# Reading an Arginine-Rich Site on a Bacterial Protein

Three arginines crowded into four consecutive positions give this site its character. They carry a dense positive charge, and close by lies a greasy patch of phenylalanine and leucine. A binder has to deal with both.

The target is a transcriptional accessory protein from bacteria, and the stretch shown may be only one of its domains.

Target sequence: MAFPLDPRDKIETFEFDPRVKTPEDLVTGMELPGIVTNITNFGAFVDIGVHQDGLVHISQLAYRFVKDPNEVVKLHQHVRVKVLEVDRRRHRISLTMKF

The binder is an antibody Fv, a heavy and a light variable domain.

Starting design: VH: QVQLVQSGSELKKPGASVRISCKASGYTFTKYDMNWVRQAPGQGLEWMGWIIVKLGAITYAQAFTGRFVFSLDTSVNTAYLQINSLEAGDTAVYYCARDPEEEGAAFGYWGQGTLVTVSS VL: QSALTQPPSASGSPGQSVTISCTGTSSDVGKLKGVSWYQQHPGSAPKLIIYEVSKRPSGVPDRFSGSKSGNTASLTVSGLQAEDEADYYCSSEGQNGAVVFGGGTKLTVL

Modelled complex:
Amino acid sequence: MAFPLDPRDKIETFEFDPRVKTPEDLVTGMELPGIVTNITNFGAFVDIGVHQDGLVHISQLAYRFVKDPNEVVKLHQHVRVKVLEVDRRRHRISLTMKF
Amino acid sequence: QVQLVQSGSELKKPGASVRISCKASGYTFTKYDMNWVRQAPGQGLEWMGWIIVKLGAITYAQAFTGRFVFSLDTSVNTAYLQINSLEAGDTAVYYCARDPEEEGAAFGYWGQGTLVTVSS
Amino acid sequence: QSALTQPPSASGSPGQSVTISCTGTSSDVGKLKGVSWYQQHPGSAPKLIIYEVSKRPSGVPDRFSGSKSGNTASLTVSGLQAEDEADYYCSSEGQNGAVVFGGGTKLTVL
């Protein structure tokens, strides 16, 4: 049985970036923590704390050709993403993991 | 004025390929997305996917992740749909469509449609 | 698609109102985000008549109106005219970035 966590040990927790609360707070080029919420054949959806998931398109997952996004990310994984584009008109946030 | 002008109708045999063009004019091509929509004879509309033109990012609807290939030539403001290994079930009118200037995931501008007939 | 259900047909007499429903049947489209409606006459491309549930593009008469309640969006065509005879499709943004069309409703006037 593992020992209980020492209260002095750092616990790996996830926190959204406090700079952003809504899509209106996003600026192209921002680097943000996120959580993978869904994986599709064309990419991974990521919650970045703005009440709307962004999409990391499959071409933006890695600097190599990726055939299956599950090769790079997993559901509920904590990731770092950069904002490529915020398109409020189409309710779309485009993200990249290539940086 | 926004225009989407598609290539003419095609009559093909099963196993052949076809490439449909959609030439855009009257707007900045890279500012908007391009969508493809299929309509089989007597049937409803079926979204095939889109291209985020600014990013070159292609998304195919699940049913179209195989024989269907989207591409762009931004030097002539043209989107392409190629269908490989044509089957009789590919007989349909194929539309390109662009989002409107305002908000929403909608299709504000449509090409005139291209009829592809696949017959043996 | 089975995810958005429309009645296959609707009808009304000139001057009357007709309402066409569009019901989300799965959890991802049941929220009806960004609902749009399209009118299509035979031999022609679809034309956008409603976007964002209830907004009309410039040039669309105000006798076309849209609304949403729960998992059902509605298109109402008031003051029916002969040229309103057409097929009508709803669409919504599904999860995963996919767009979903309803099966279409053939509106007959008279």

Binder residues carry the prefix H: or L: for their chain, and target residues carry none. Numbering simply runs along each chain as shown. No laboratory measurement stands behind any of this: the structures and the changes in binding are all computer predictions.

The arginines are R89 and R90, in a loop, and R92, at the start of a strand. In the starting model H:D33 forms salt bridges with R90 and R92, and H:D99 does so with R89 and R90. H:W50 and H:I52 lie against R92. Further along, H:A57 and H:I58 meet H57, while L:N96 touches F42, near F45 and L55. Each mutant below is compared with the best design so far.

## The greasy patch and the arginines

What happens when the second heavy loop and the third light loop change together, as H:I58L + L:N96Y?

Result: Computed binding goes up by a large margin, and this mutant becomes the best design so far. H:L58 keeps the backbone hydrogen bond to H57 that isoleucine made. L:Y96 leaves F42 and settles against F45 and L55, where asparagine had no contact. An aromatic ring probably suits that greasy surface better than a small polar group, but the two mutations arrive together, so neither can be given the credit. H:K54 also gains contact with E85, and L:Q95 with F45.

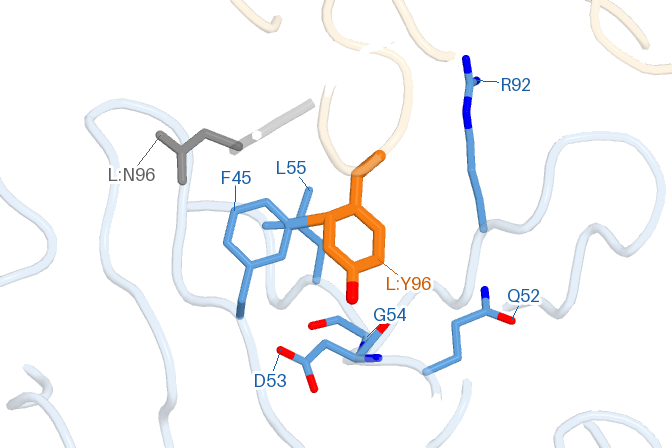
Close-up of L:N96Y near F45, L55 and R92, with the old side chain gray, the new one orange, the target's residues blue, and the old binder laid onto the new pose. Throughout, dashed lines are the polar contacts of just the one model drawn; the text goes by what most predictions agree on, which may be fewer bonds.

H:D99 sits in the third heavy loop, facing the arginines. Can histidine stand in for it, as H:D99H?

Result: Computed binding goes down, and the best design so far stays as it was. Aspartate forms salt bridges with R89 and R90; histidine keeps only a hydrogen bond and side-chain contact with R90. The likely reason is charge, since histidine has no negative charge to offer two arginines. A backbone hydrogen bond from H:K31 to R90 disappears too.

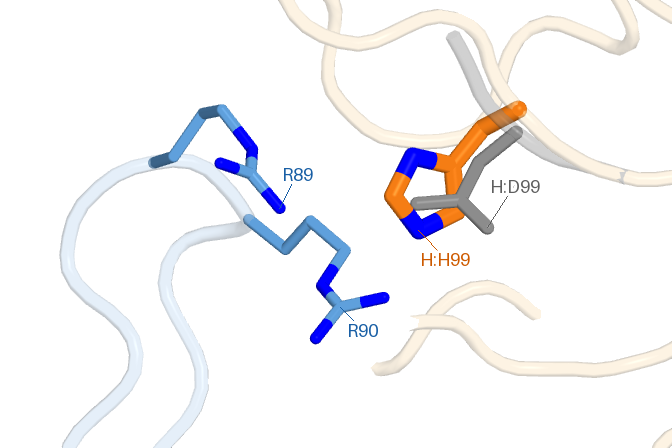
Close-up of H:D99H beside R89 and R90.

How much of the tyrosine at L:96 is needed? The mutation L:Y96A trims it to a stub.

Result: Computed binding goes down, so tyrosine stays. Alanine still touches F45 but no longer reaches L55. The simplest inference is lost size: a methyl group covers much less of the greasy patch than a ring does.

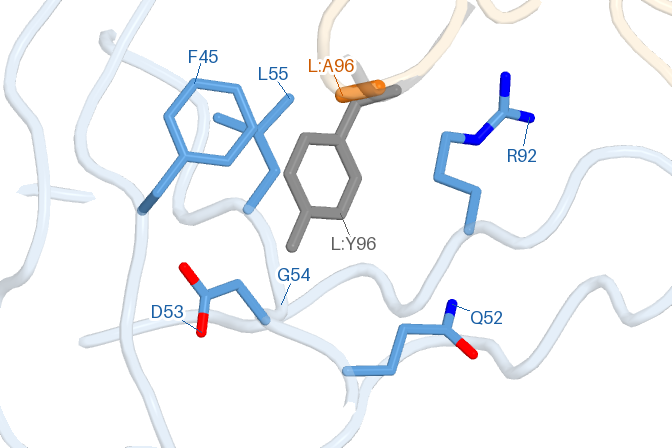
Close-up of L:Y96A near F45, L55 and R92.

Would a larger greasy side chain without a ring do at the same position, as L:Y96L?

Result: It does not in this model; computed binding goes down again and the mutation is not kept. Leucine gives up both F45 and L55 and rests against N38 instead. Being hydrophobic is apparently not enough here, and the missing aromatic ring may be why. The H:K31 backbone bond to R90 is also lost.

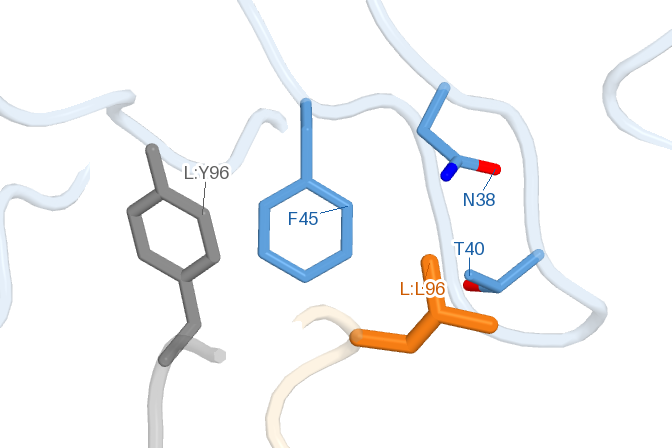
Close-up of L:Y96L near N38, T40 and F45, with the old binder laid onto the new pose.

H:D33, in the first heavy loop, is the other aspartate facing the arginines. What if it becomes a neutral side chain of similar character, as H:D33Q?

Result: Computed binding goes down sharply, and aspartate is retained. Its salt bridges with R90 and R92 give way to a hydrogen bond to R92 and simple contact with R90. Glutamine is polar but uncharged, which probably makes it a weak partner for arginine. Other contacts shift as well: H:K54 loses E85, L:Q95 loses F45, and L:Y96 trades L55 for N38.

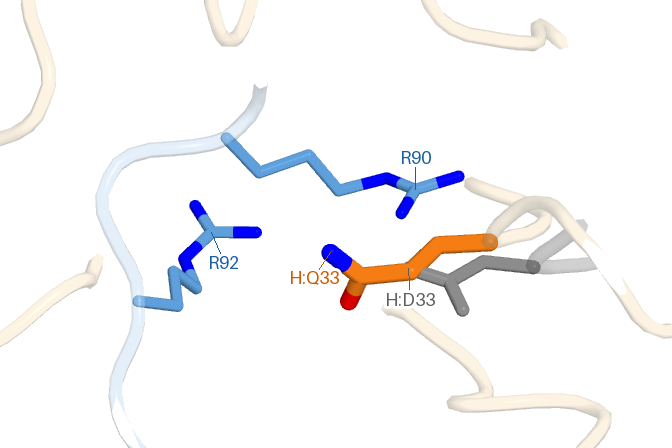
Close-up of H:D33Q beside R90 and R92.

Can the third light loop take a positive charge if a nearby acid is shortened too, as L:E93D + L:Y96R?

Result: Computed binding goes down by a large margin, and neither mutation is carried forward. On paper L:R96 looks busy, touching N38 and F45 and forming a salt bridge with D53. L:D93 loses the slight contact that glutamate had with R90, and the contacts of H:K54 with E85 and L:Q95 with F45 vanish. Adding positive charge to a site rich in arginine may be costly, but the paired mutations cannot be separated.

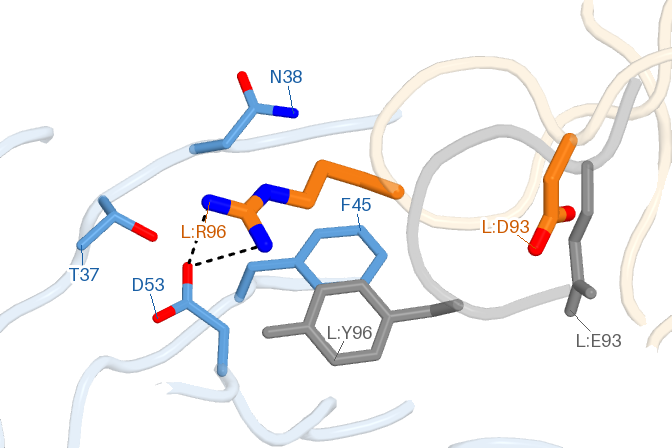
Close-up of L:Y96R + L:E93D near T37, N38, F45 and D53, with the old binder laid onto the new pose.

## Beside H57 and the arginine loop

H:A57 is a small residue in the second heavy loop, resting against H57. What does a long, charged side chain do there, as H:A57R?

Result: Computed binding goes down steeply, and alanine stays. The model cannot place this mutant on the target reliably, so there are no new contacts worth interpreting. One cautious inference is that a positive charge fits poorly next to H57.

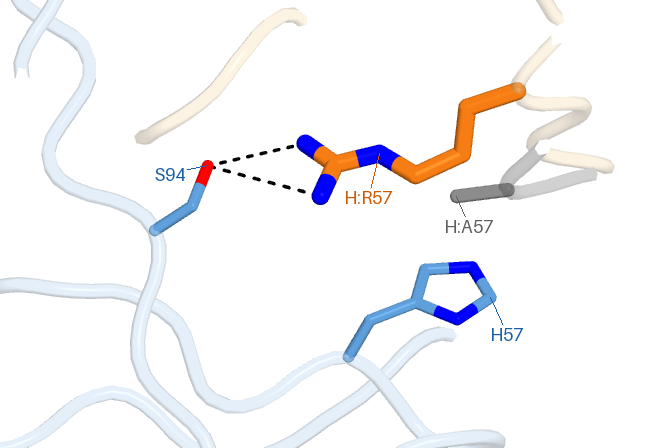
Close-up of H:A57R near H57 and S94.

What if two glycines are replaced together, one in each chain's third loop, as H:G104P + L:G97A?

Result: Computed binding goes down, and both glycines remain. The contacts do not explain it: H:P104 touches R89 and R90 more fully than glycine touched R89, and L:A97 gains a faint brush with R92. Proline is much more rigid than glycine, which might disturb the heavy loop, but the pairing leaves the blame open.

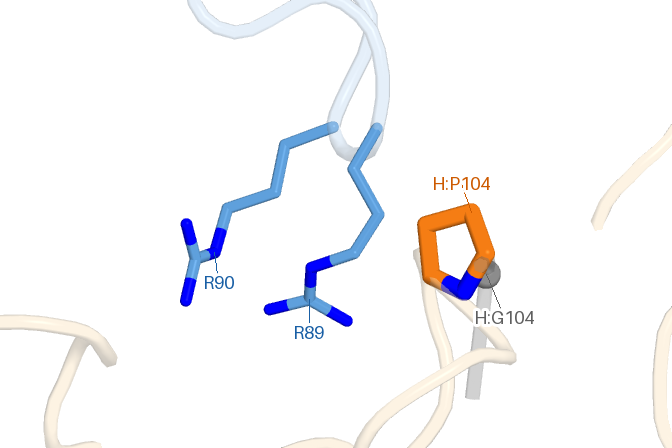
Close-up of H:G104P near R89 and R90.

## The tip of the third light loop

L:G97 makes no steady contact with the target. What does the largest side chain do there, as L:G97W?

Result: Computed binding goes up, and this mutant becomes the best design so far. L:W97 reaches F45, L55 and R92, all untouched by glycine. A broad aromatic surface probably suits both the greasy residues and the arginine. The neighbors rearrange: L:Y96 moves from L55 to N38, L:Q95 leaves F45, H:L55 meets L84, and the H:K31 backbone bond to R90 is lost.

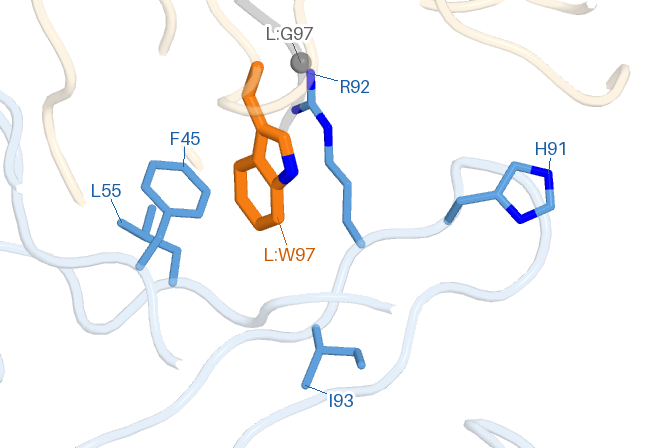
Close-up of L:G97W near F45, L55, H91, R92 and I93.

## Across the heavy chain, from R89 to H57

H:Y32, in the first heavy loop, only grazes R89. Does its ring matter, given the mutation H:Y32L?

Result: It seems to, since computed binding goes down and tyrosine is kept. Leucine makes no steady contact with the target. An aromatic ring can interact favorably with arginine's positive charge, and leucine cannot offer that, though the original contact is light.

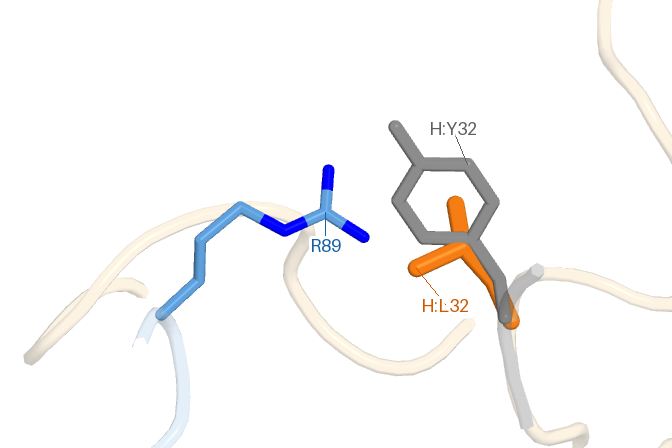
Close-up of H:Y32L beside R89.

What follows when two residues of the second heavy loop change at once, as H:K54A + H:T59D?

Result: Computed binding goes down sharply, and the best design so far is unchanged. H:K54 loses its salt bridge with E85, as alanine has no charge. H:D59 still touches F42 but drops threonine's hydrogen bond to H57. Contacts of H:A57 and H:L58 with H57 go as well, as does that of H:L55 with L84. New light-chain contacts with T37 and H91 do not make up for this. Which mutation does the harm is unresolved.

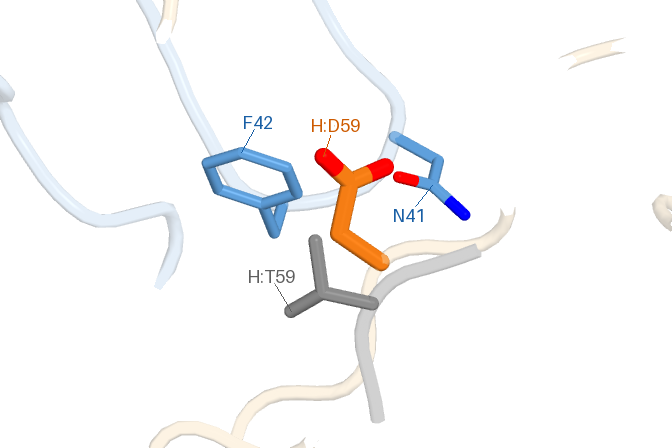
Close-up of H:T59D near N41 and F42, with the old binder laid onto the new pose.

H:K31 currently has no steady contact. Does it matter which positive residue sits there, as H:K31R?

Result: Hardly at all; computed binding stays about level, and the mutation is not adopted. Arginine lightly touches R89, while H:E103 loses a hydrogen bond to H91. Keeping the same charge probably explains the small effect.

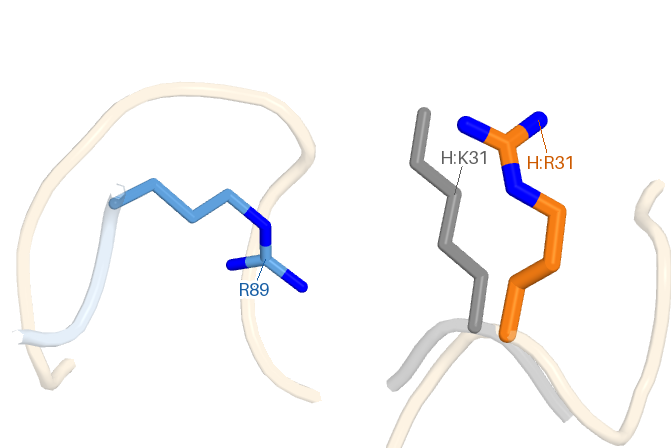
Close-up of H:K31R beside R89.

Back at H:A57, what does a long but uncharged side chain do, as H:A57M?

Result: Computed binding goes up, and this mutant is now the best design so far. Methionine keeps the contact with H57 and extends to Q60, at the cost of the one between H:L55 and L84. Arginine is also long, so its poor showing here more likely reflects charge than length.

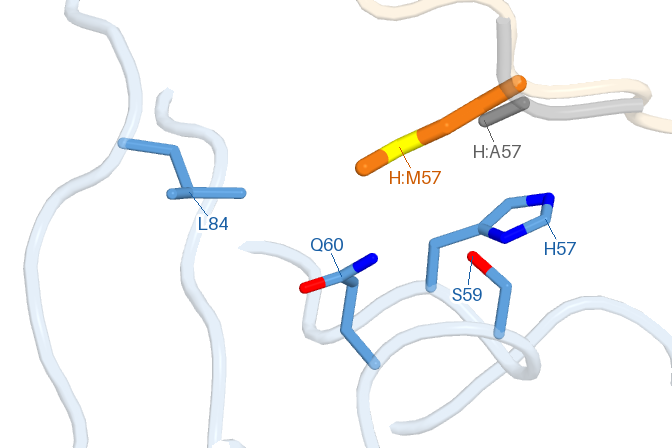
Close-up of H:A57M near H57, S59, Q60 and L84.

## Around R92

With R92 so close, would an acid serve better than the ring at L:97, as L:W97E?

Result: Computed binding goes down, and tryptophan stays. Glutamate still touches F45 and R92 but loses L55 and I93. Its charge should suit arginine, so the lost aromatic surface is the likelier cause. Nearby, the salt bridge of L:E93 with R92 and the contact of H:W50 with R92 also go, while H:I52 gains R92 and H:K31 regains its backbone bond to R90.

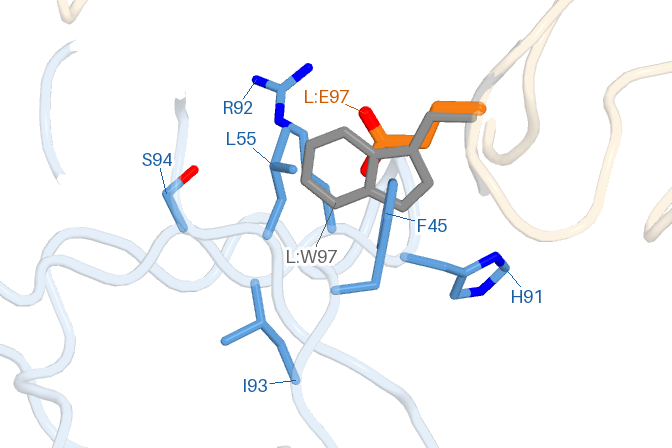
Close-up of L:W97E near F45, L55, R92 and I93.

H:I52, in the second heavy loop, no longer has a steady contact. Does a larger polar ring help, as H:I52Y?

Result: Computed binding is about the same, and isoleucine remains. Tyrosine gains a hydrogen bond to E85, but H:W50 loses F42 and H:M57 loses Q60. Gain and loss may roughly cancel.

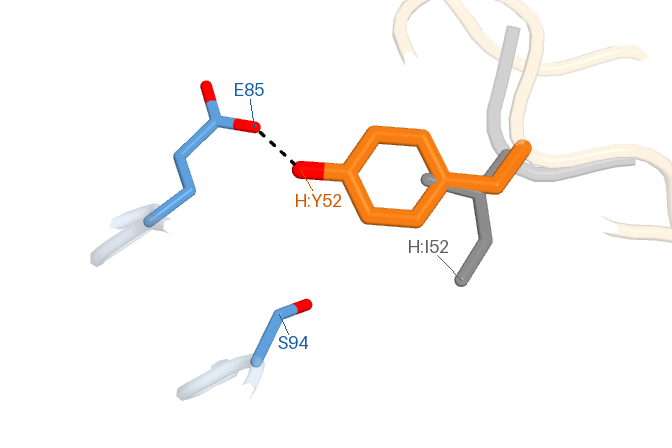
Close-up of H:I52Y near E85 and S94.

## The whole interface

The overall best is the starting design with H:I58L, L:N96Y, L:G97W and H:A57M. Its computed binding is far above that of the start, and its interface is predicted with confidence.

Final design: VH: QVQLVQSGSELKKPGASVRISCKASGYTFTKYDMNWVRQAPGQGLEWMGWIIVKLGMLTYAQAFTGRFVFSLDTSVNTAYLQINSLEAGDTAVYYCARDPEEEGAAFGYWGQGTLVTVSS VL: QSALTQPPSASGSPGQSVTISCTGTSSDVGKLKGVSWYQQHPGSAPKLIIYEVSKRPSGVPDRFSGSKSGNTASLTVSGLQAEDEADYYCSSEGQYWAVVFGGGTKLTVL

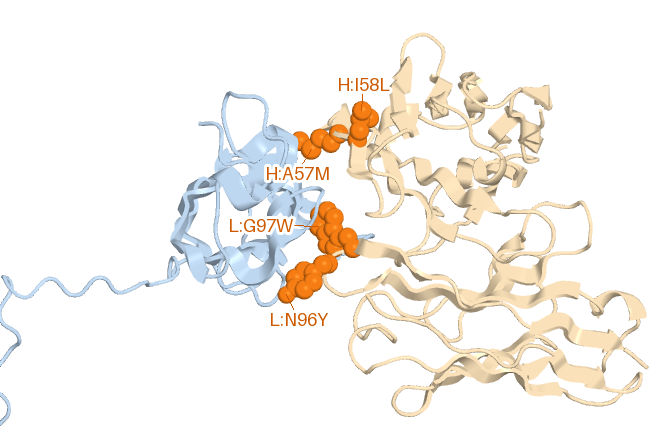
The whole final complex, target pale blue and binder pale orange, with the side chains that differ from the start shown as orange spheres.

What does this target want from a binder? Above all, the predictions favor negative charge facing the arginines. Aspartate at H:33 and H:99 does better than glutamine or histidine, so polarity alone is a poor substitute. An aromatic ring at H:32, beside R89, also looks worth keeping.

The greasy patch around F45 and L55 calls for aromatic side chains from the light chain. Tyrosine at L:96 is favored over alanine and leucine, and arginine fares badly there, though only alongside L:E93D. Tryptophan at L:97 is favored over glycine and glutamate.

Next to H57, the predictions favor a long, uncharged side chain at H:57 and warn against arginine. Leucine at H:58 belongs to the best design, but its own share is unknown. Lysine at H:54 and threonine at H:59 are prudent to keep, as is glycine at H:104, although each was tested only in a pair. H:31 and H:52 appear tolerant of the single changes tried.